# Tuning a nanobody against CbiT

The target is the CbiT subunit of precorrin-6Y C5,15-methyltransferase (decarboxylating) from Limosilactobacillus reuteri.

Target sequence: MRDDEFLRNKVPMTKSEVRAISIDKLELNDKNTFLDIGAGTGSISIQAAREFPNLNVTAIEMNNAGIDIIKQNINKFNLHNINLIKGIAPQDIPNQKYDAIFVGGSGAQLDGIVKFASTHLNVNGTIVLNFILFENAMQVEKLLTSAGFKEIEMVEVGVLRWHQLGKGHFFKPNNPTIIVNAKK

Starting nanobody, numbered sequentially along the chain: QVQLQESGGGLVQPGGSLRLSCAASGFTISNSIMSWVRQAPGEGREWVSVINVNTGITLYVDSVKGRFTIARDNVKNTLYLLMDSLKSDDTAVYYCAKVVDSDGDDDVVYWGQGTQVTVSS

Modelled complex:
């Protein structure tokens, strides 16, 4: 999906290139349950729900502005496979097993989120986490290792987007995103 | 409220140097993509340099590479353009611009009022 297909407010959105890589690393083909923690604008949940119609998506977000824009986009795309929860991870996450987990927020609860994932991901289930800060990515790599996750991978994705300024164009150097992925 | 105030322009001989300053208020430059843009008399605006202040990645238009340096001071919330080996073609009004927050949407650019640079013998 292109970024301009989404209704927007002031809540930051995972951009199309990082979103596509993140969804690919989730390995959602033939999976049934997907949890989006810190859904923000909901772009990961919406694109996953749209690309995988049989996927049951649970999206949790604490911010009212995030909840509001996710609801608008669910309605715009006529999606019926997203369960949107206003709440705080991990406390408000439904106590069930999941085939895949995405973490878009870098909140103070990384230890609790990794513990939740270690007990609530099915065997061969995937986790993908996005960070701007290297220190948080390193913390989560250590947490995943200590919890026994396998196939831990980390990449940094830098996108330079073509942008007009005045009579000319340049490749606007957006902030890189660090993507961490692992399997149960 | 986003405000940008340029200073440091003036009259300089060819081969001379100037340092332009842009004092920012109403936002933190450390979370922004910032630019210097110039407008010569009778011309459109031309981007000169861009910085992602958070990462330190810099870009320059080819005509100024090796002569101009974009820099910042996050403590003073100030952007700089260090201009060396100035040529008559560099004569323009120089604007500081906030392009976007580093992760933000691109549709609104905030402009300063400009500072005149004149390169003439």
């Amino acid at each position: 999906m292109r970024d301009d297909e989404f209704l927007r407010n002031k809540v930051p959105m995972t951009k199309s290139e990082v979103r596509a890589i993140s969804i690919d690393k989730l390995e959602l083909n033939d999976k049934n349950t997907f949890l989006d923690i810190g859904a923000g604008t909901g772009s990961i949940s919406i694109q996953a729900a749209r690309e995988f119609p049989n996927l049951n998506v649970t999206a949790i977000e604490m911010n009212n502005a995030g909840i509001d824009i996710i609801k608008q986009n669910i309605n715009k795309f006529n999606l019926h496979n997203i369960n949107l929860i206003k709440g705080i991870a991990p406390q408000d996450i439904p106590n069930q097993k999941y085939d895949a987990i995405f973490v878009g927020g870098s909140g103070a609860q990384l230890d609790g989120i990794v513990k939740f994932a270690s007990t609530h991901l099915n065997v061969n289930g995937t986790i993908v986490l996005n960070f701007i800060l290297f220190e948080n990515a390193m913390q989560v790599e250590k947490l995943l290792t200590s919890a026994g996750f396998k196939e831990i991978e980390m990449v940094e994705v830098g996108v330079l987007r073509w942008h007009q300024l005045g009579k000319g164009h340049f490749f606007k150097p957006n902030n890189p995103t660090i993507i961490v992925n692992a399997k149960k | 409220q986003v405000q940008l105030q340029e200073s440091g322009g003036g009259l300089v001989q060819p081969g001379g140097s100037l340092r332009l300053s842009c004092a920012a208020s109403g936002f933190t430059i450390s979370n922004s993509i910032m630019s210097w843009v110039r407008q010569a008399p009778g011309e459109g605006r031309e981007w000169v340099s861009v910085i992602n202040v958070n990462t330190g990645i810099t870009l320059y238009v080819d005509s100024v590479k090796g002569r101009f340096t974009i820099a910042r001071d996050n403590v003073k919330n100030t952007l700089y353009l260090l201009m060396d080996s100035l040529k008559s073609d560099d004569t323009a009004v120089y604007y500081c611009a906030k392009v976007v927050d580093s992760d933000g949407d691109d549709d609104v650019v905030y402009w300063g009022q400009g500072t005149q640079v004149t390169v003439s013998s």

All structures and binding outcomes here are computed predictions, not measurements.

## The CDR2 and CDR3 loops

Problem: The starting binder is the first template, meaning the best design so far. Would I57->M in CDR2 plus D105->Y in CDR3 hurt how it sticks to the target?

Solution: Yes, the pair is predicted to hurt badly. In the template, I57 rests on target P173, and D105 forms salt bridges with target R8 and K15, which tyrosine cannot do. The variant has no reliable pose, and neither mutation can be blamed alone.

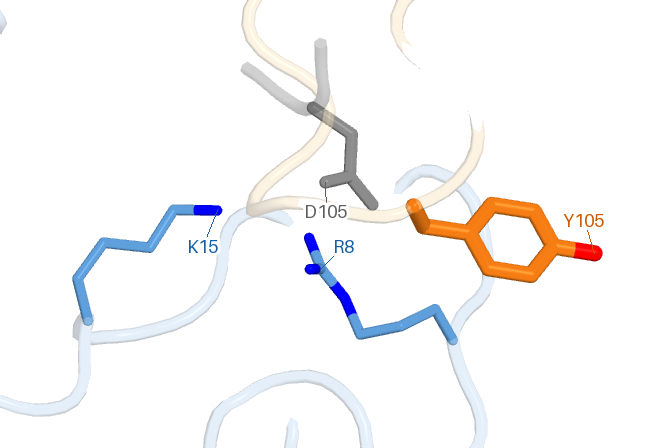
D105->Y overlaid on the template's pose, with the old side chain gray, the new one orange, and target R8 and K15 blue. These views use one predicted model apiece and draw its polar contacts as dashes; only those that persist from model to model count as bonds in the text.

Problem: Does the CDR3 variant D103->F bind more tightly than the template?

Solution: No, it is predicted to bind less tightly. Binder D103 only grazes target K15, I132 and N175, and the variant cannot be placed with confidence, so the contacts leave the loss unexplained.

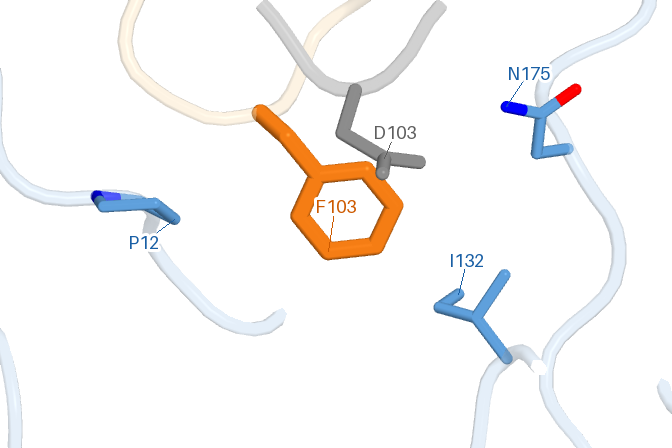
D103->F beside target P12, I132 and N175.

Problem: Choose one label for N54->K in CDR2 with S102->D in CDR3: beneficial, detrimental, or neutral.

Solution: Beneficial, as modelled, and both mutations join the template. Binder position 54 trades its contact with target N175 for a hydrogen bond to the backbone of target I132. Where serine hardly reached the target, D102 forms a salt bridge with target R8, although binder D105 loses its bridge to target K15. An acid plausibly suits this basic patch, but either mutation could carry the gain.

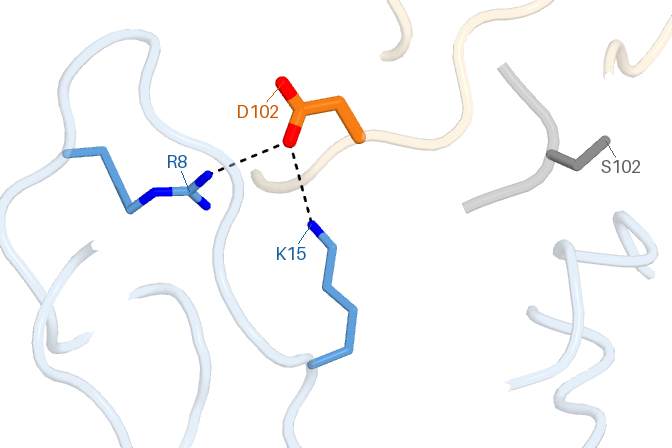
S102->D near target R8 and K15, with the old binder overlaid on the new pose.

## Along target L165 to N175

Problem: Would the CDR1 mutations N31->D and I33->V together hurt binding?

Solution: Yes, they are predicted to hurt. The backbone of binder N31 hydrogen-bonds to target N175, whereas D31 makes no lasting contact. The smaller V33 still leans on target K172, but binder L59 leaves target F170, and binder D101 leaves target N174 and N175. The mutations' effects cannot be separated.

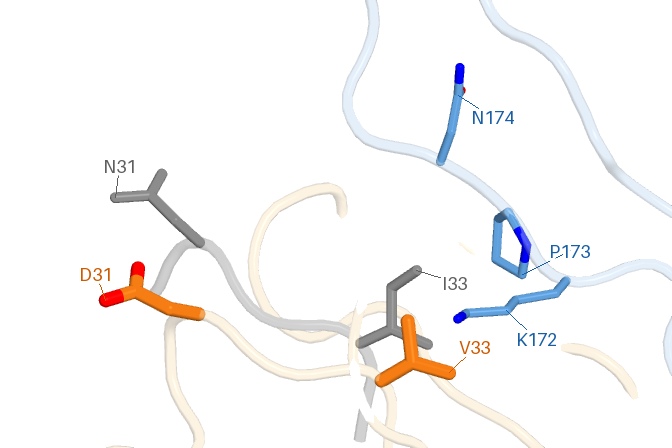
N31->D and I33->V with target K172, P173 and N174.

Problem: Does the CDR3 variant V99->I bind more tightly than the template?

Solution: Yes, it is expected to bind more tightly, and I99 is kept. Valine only brushes target L165 and K172, while isoleucine packs against target L165 and F170. Its extra carbon probably fills a hydrophobic gap, outweighing the loss of binder V100's backbone hydrogen bond to target K172.

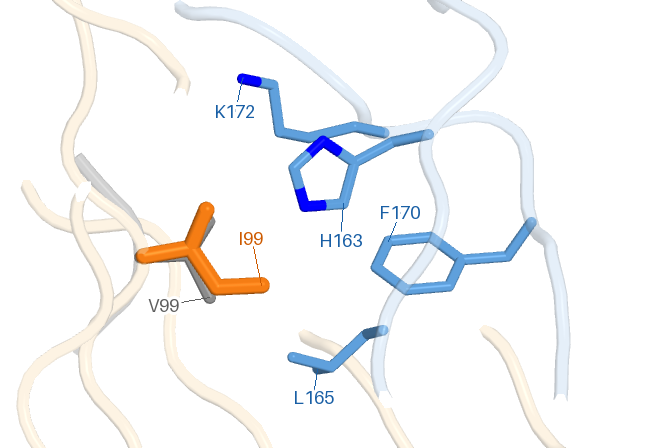
V99->I among target H163, L165, F170 and K172.

Problem: Is S35->W in CDR1 beneficial, detrimental, or neutral?

Solution: Strongly detrimental, by prediction. Binder S35 sits just within reach of target L165, and the variant yields no trustworthy pose. There may be no room for an indole ring: a light contact need not mean an empty pocket.

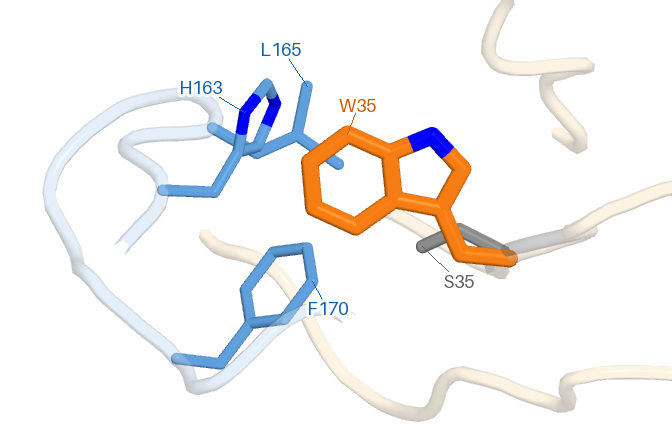
S35->W overlaid on the template's pose, near target H163, L165 and F170.

Problem: Would V50->T with N52->S, both in CDR2, hurt the binder's grip?

Solution: Yes, the predicted damage is large. Binder V50 lies against target F170, while binder N52 packs against target P173 and hydrogen-bonds to its backbone and to target N175. Threonine adds polarity at an aromatic contact, and serine may be too short for those bonds. With no dependable pose for the variant, either explanation remains an inference.

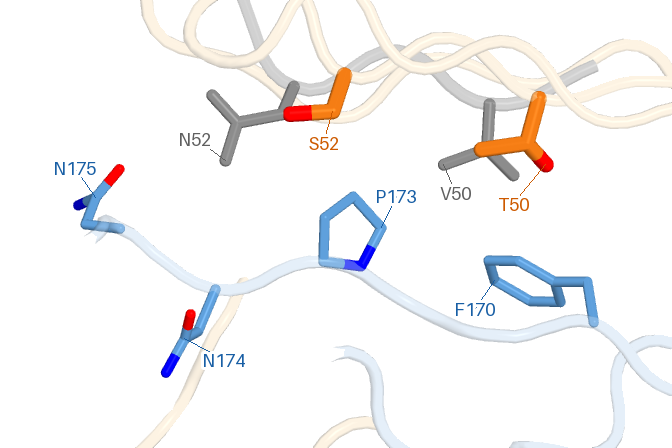
V50->T and N52->S with target F170, P173, N174 and N175.

## CDR3 and the target's basic patch

Problem: Does the V100->Q variant bind more tightly than the template?

Solution: Yes, more tightly in the prediction, so Q100 is carried forward. Valine makes only glancing contact with target K172, whereas Q100 hydrogen-bonds to it through the binder's backbone. Binder D102 also gains a salt bridge to target R161. Valine made the same backbone bond in an earlier template, so glutamine may help by settling the loop.

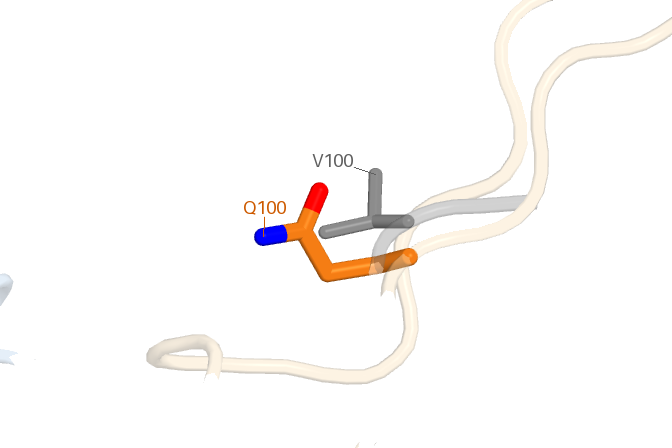
V100->Q, with no target residue close enough to be drawn.

Problem: Choose one label for D101->G: beneficial, detrimental, or neutral.

Solution: Detrimental, as computed. Binder D101 rests against target N174 and hydrogen-bonds to the backbone of target N175, while glycine scarcely meets the target. Neighboring D102 also loses its salt bridge to target K172, suggesting that glycine loosens the loop.

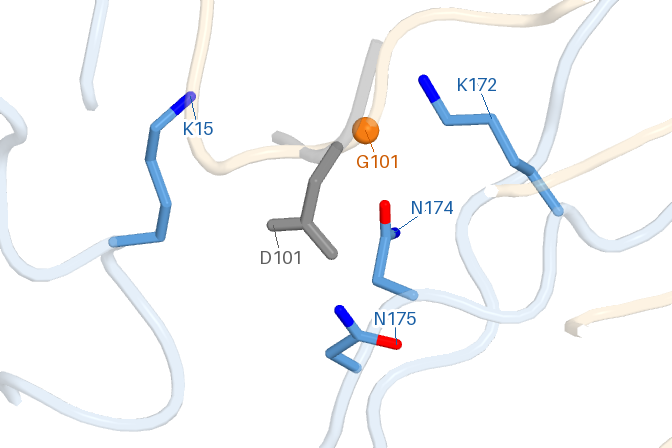
D101->G with target K15, K172, N174 and N175.

Problem: Would D102->M hurt how the binder sticks?

Solution: Yes, it is predicted to hurt. Binder D102 now forms salt bridges with target R161 and K172, hydrogen-bonds to target N174 and lies against target K15. Methionine merely skims target R8, K10 and K15, probably because it has no charge to pair with this basic surface.

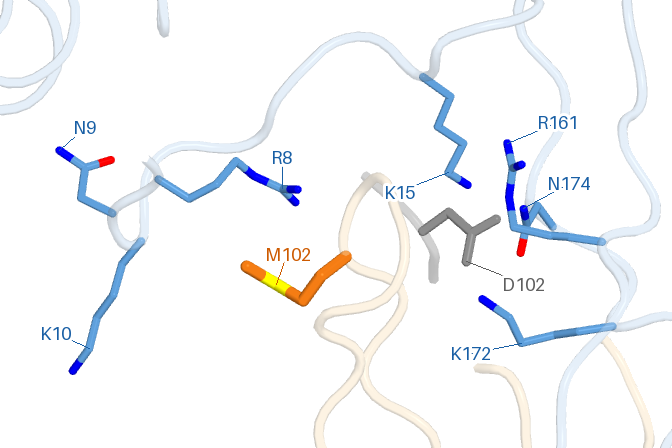
D102->M amid target R8, K10, K15, R161, K172 and N174.

Problem: Does the D105->I variant bind more tightly than the template?

Solution: No, its modelled binding is weaker. Binder D105 leans on target K10, but isoleucine finds no stable partner, and binder D103 loses hydrogen bonds with target R8, M13 and K15. The aspartate may help hold this stretch of CDR3 in place.

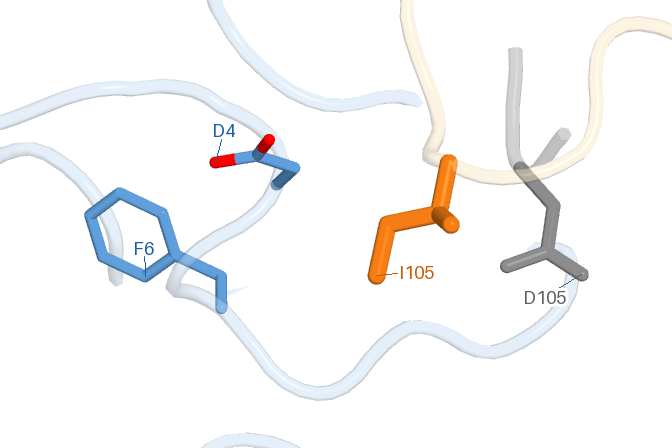
D105->I near target D4 and F6, with the old binder overlaid on the new pose.

Problem: Which label fits D103->F with D105->A: beneficial, detrimental, or neutral?

Solution: Detrimental, the prediction says. Binder F103 keeps the backbone hydrogen bond to target R8 and meets target K10, but gives up aspartate's salt bridge to target K15 and its bonds to the backbone of target M13 and K15. Binder A105 leaves target K10 and only grazes target D4. Lost negative charge is a plausible cause, though each mutation's share is unknown.

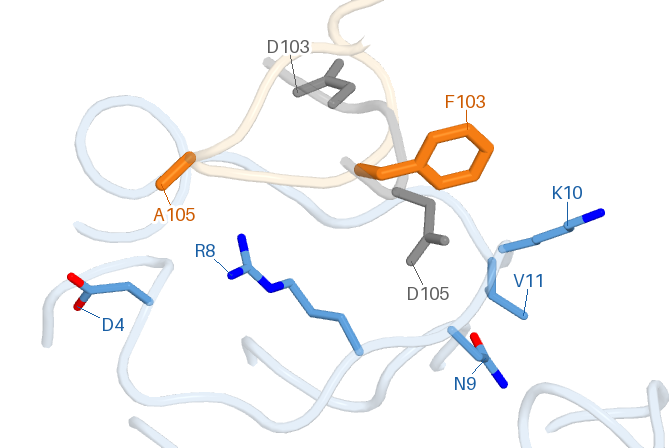
D103->F and D105->A near target D4, R8 and K10, with the old binder overlaid on the new pose.

## Around target K172 and P173

Problem: Would I33->L in CDR1 hurt binding?

Solution: Yes, it is predicted to hurt greatly. Both isomers pack against target K172 and P173, so the local contacts do not explain the drop. Farther off, binder D103 loses its bonds to target M13 and K15, hinting that the altered branching shifts CDR3.

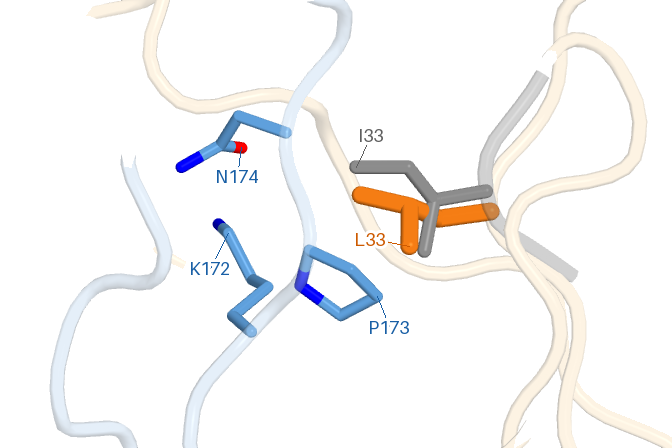
I33->L beside target K172, P173 and N174.

Problem: Does the variant with I57->M alone bind more tightly than the template?

Solution: No, it is expected to bind about as tightly, and the template keeps I57. Methionine preserves the packing on target P173 and also reaches target L160, to no evident benefit. This tolerance points to D105->Y as the trouble in the earlier pair, although the template has since changed.

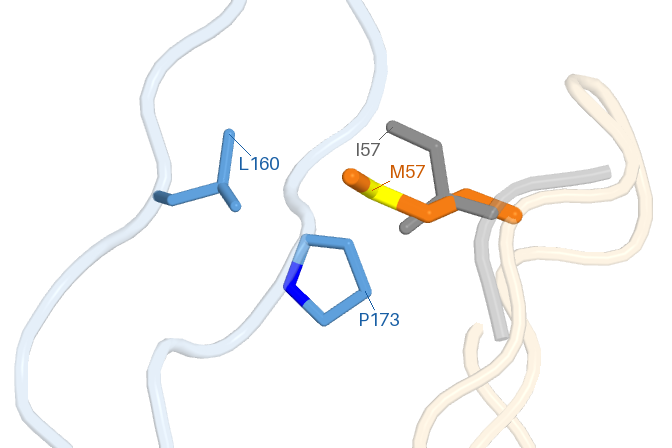
I57->M with target L160 and P173.

Problem: Choose one label for D102->Y in CDR3: beneficial, detrimental, or neutral.

Solution: Detrimental, as modelled. Tyrosine only brushes target R8, K15 and K172, forfeiting aspartate's salt bridges to target R161 and K172, and binder D103 and D105 lose contacts too. As with methionine, bulk seems a poor substitute for a compact acid.

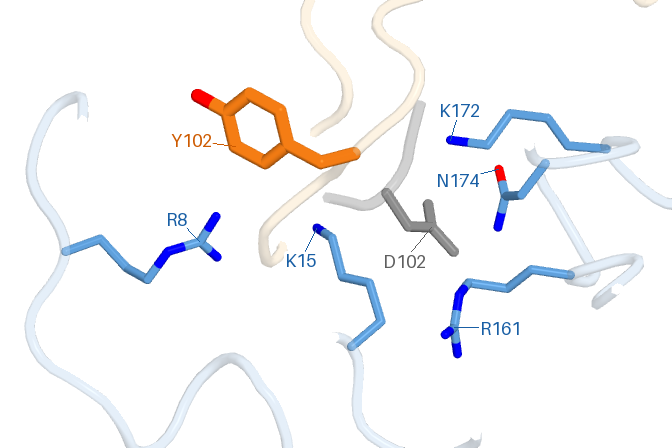
D102->Y among target R8, K15, R161, K172 and N174.

## The whole interface

The best design carries N54->K, V99->I, V100->Q and S102->D, and is predicted to bind far better than the start.

Its sequence: QVQLQESGGGLVQPGGSLRLSCAASGFTISNSIMSWVRQAPGEGREWVSVINVKTGITLYVDSVKGRFTIARDNVKNTLYLLMDSLKSDDTAVYYCAKIQDDDGDDDVVYWGQGTQVTVSS

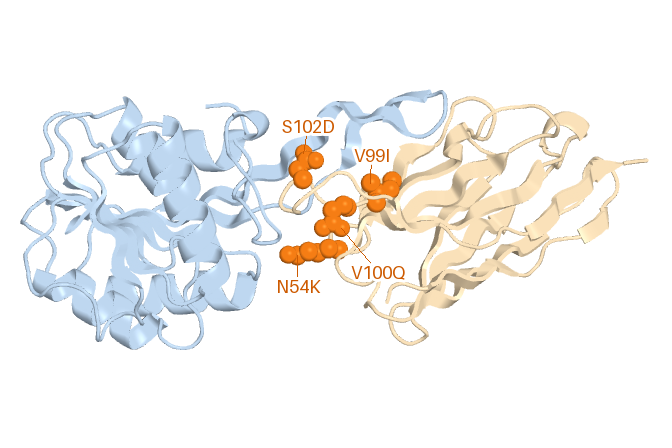
The final complex, with the target pale blue, the binder pale orange and the side chains that differ from the start as orange spheres.

The predictions favor a closely fitted hydrophobic surface over target L165, F170 and P173. Binder V37, W47, I99, V109 and W111 cover the leucine, while binder I33, V50, I57 and L59 meet the phenylalanine or proline. Isoleucine is preferred over valine at 99 and over leucine at 33, whereas 57 also accepts methionine. At the polar margins, binder N52 bonds to target P173 and N175, and binder E43 pairs with target K167.

They also favor an acidic CDR3 facing target R8, K10, K15, R161 and K172, with glutamine at binder position 100 and aspartates at 101, 102, 103 and 105. Binder K54 is compatible, but is never tested alone.

The changes to avoid, on these predictions, are replacing those aspartates with uncharged residues, putting a bulky ring at 35, and making the paired swaps tried at 31 and 33 or at 50 and 52.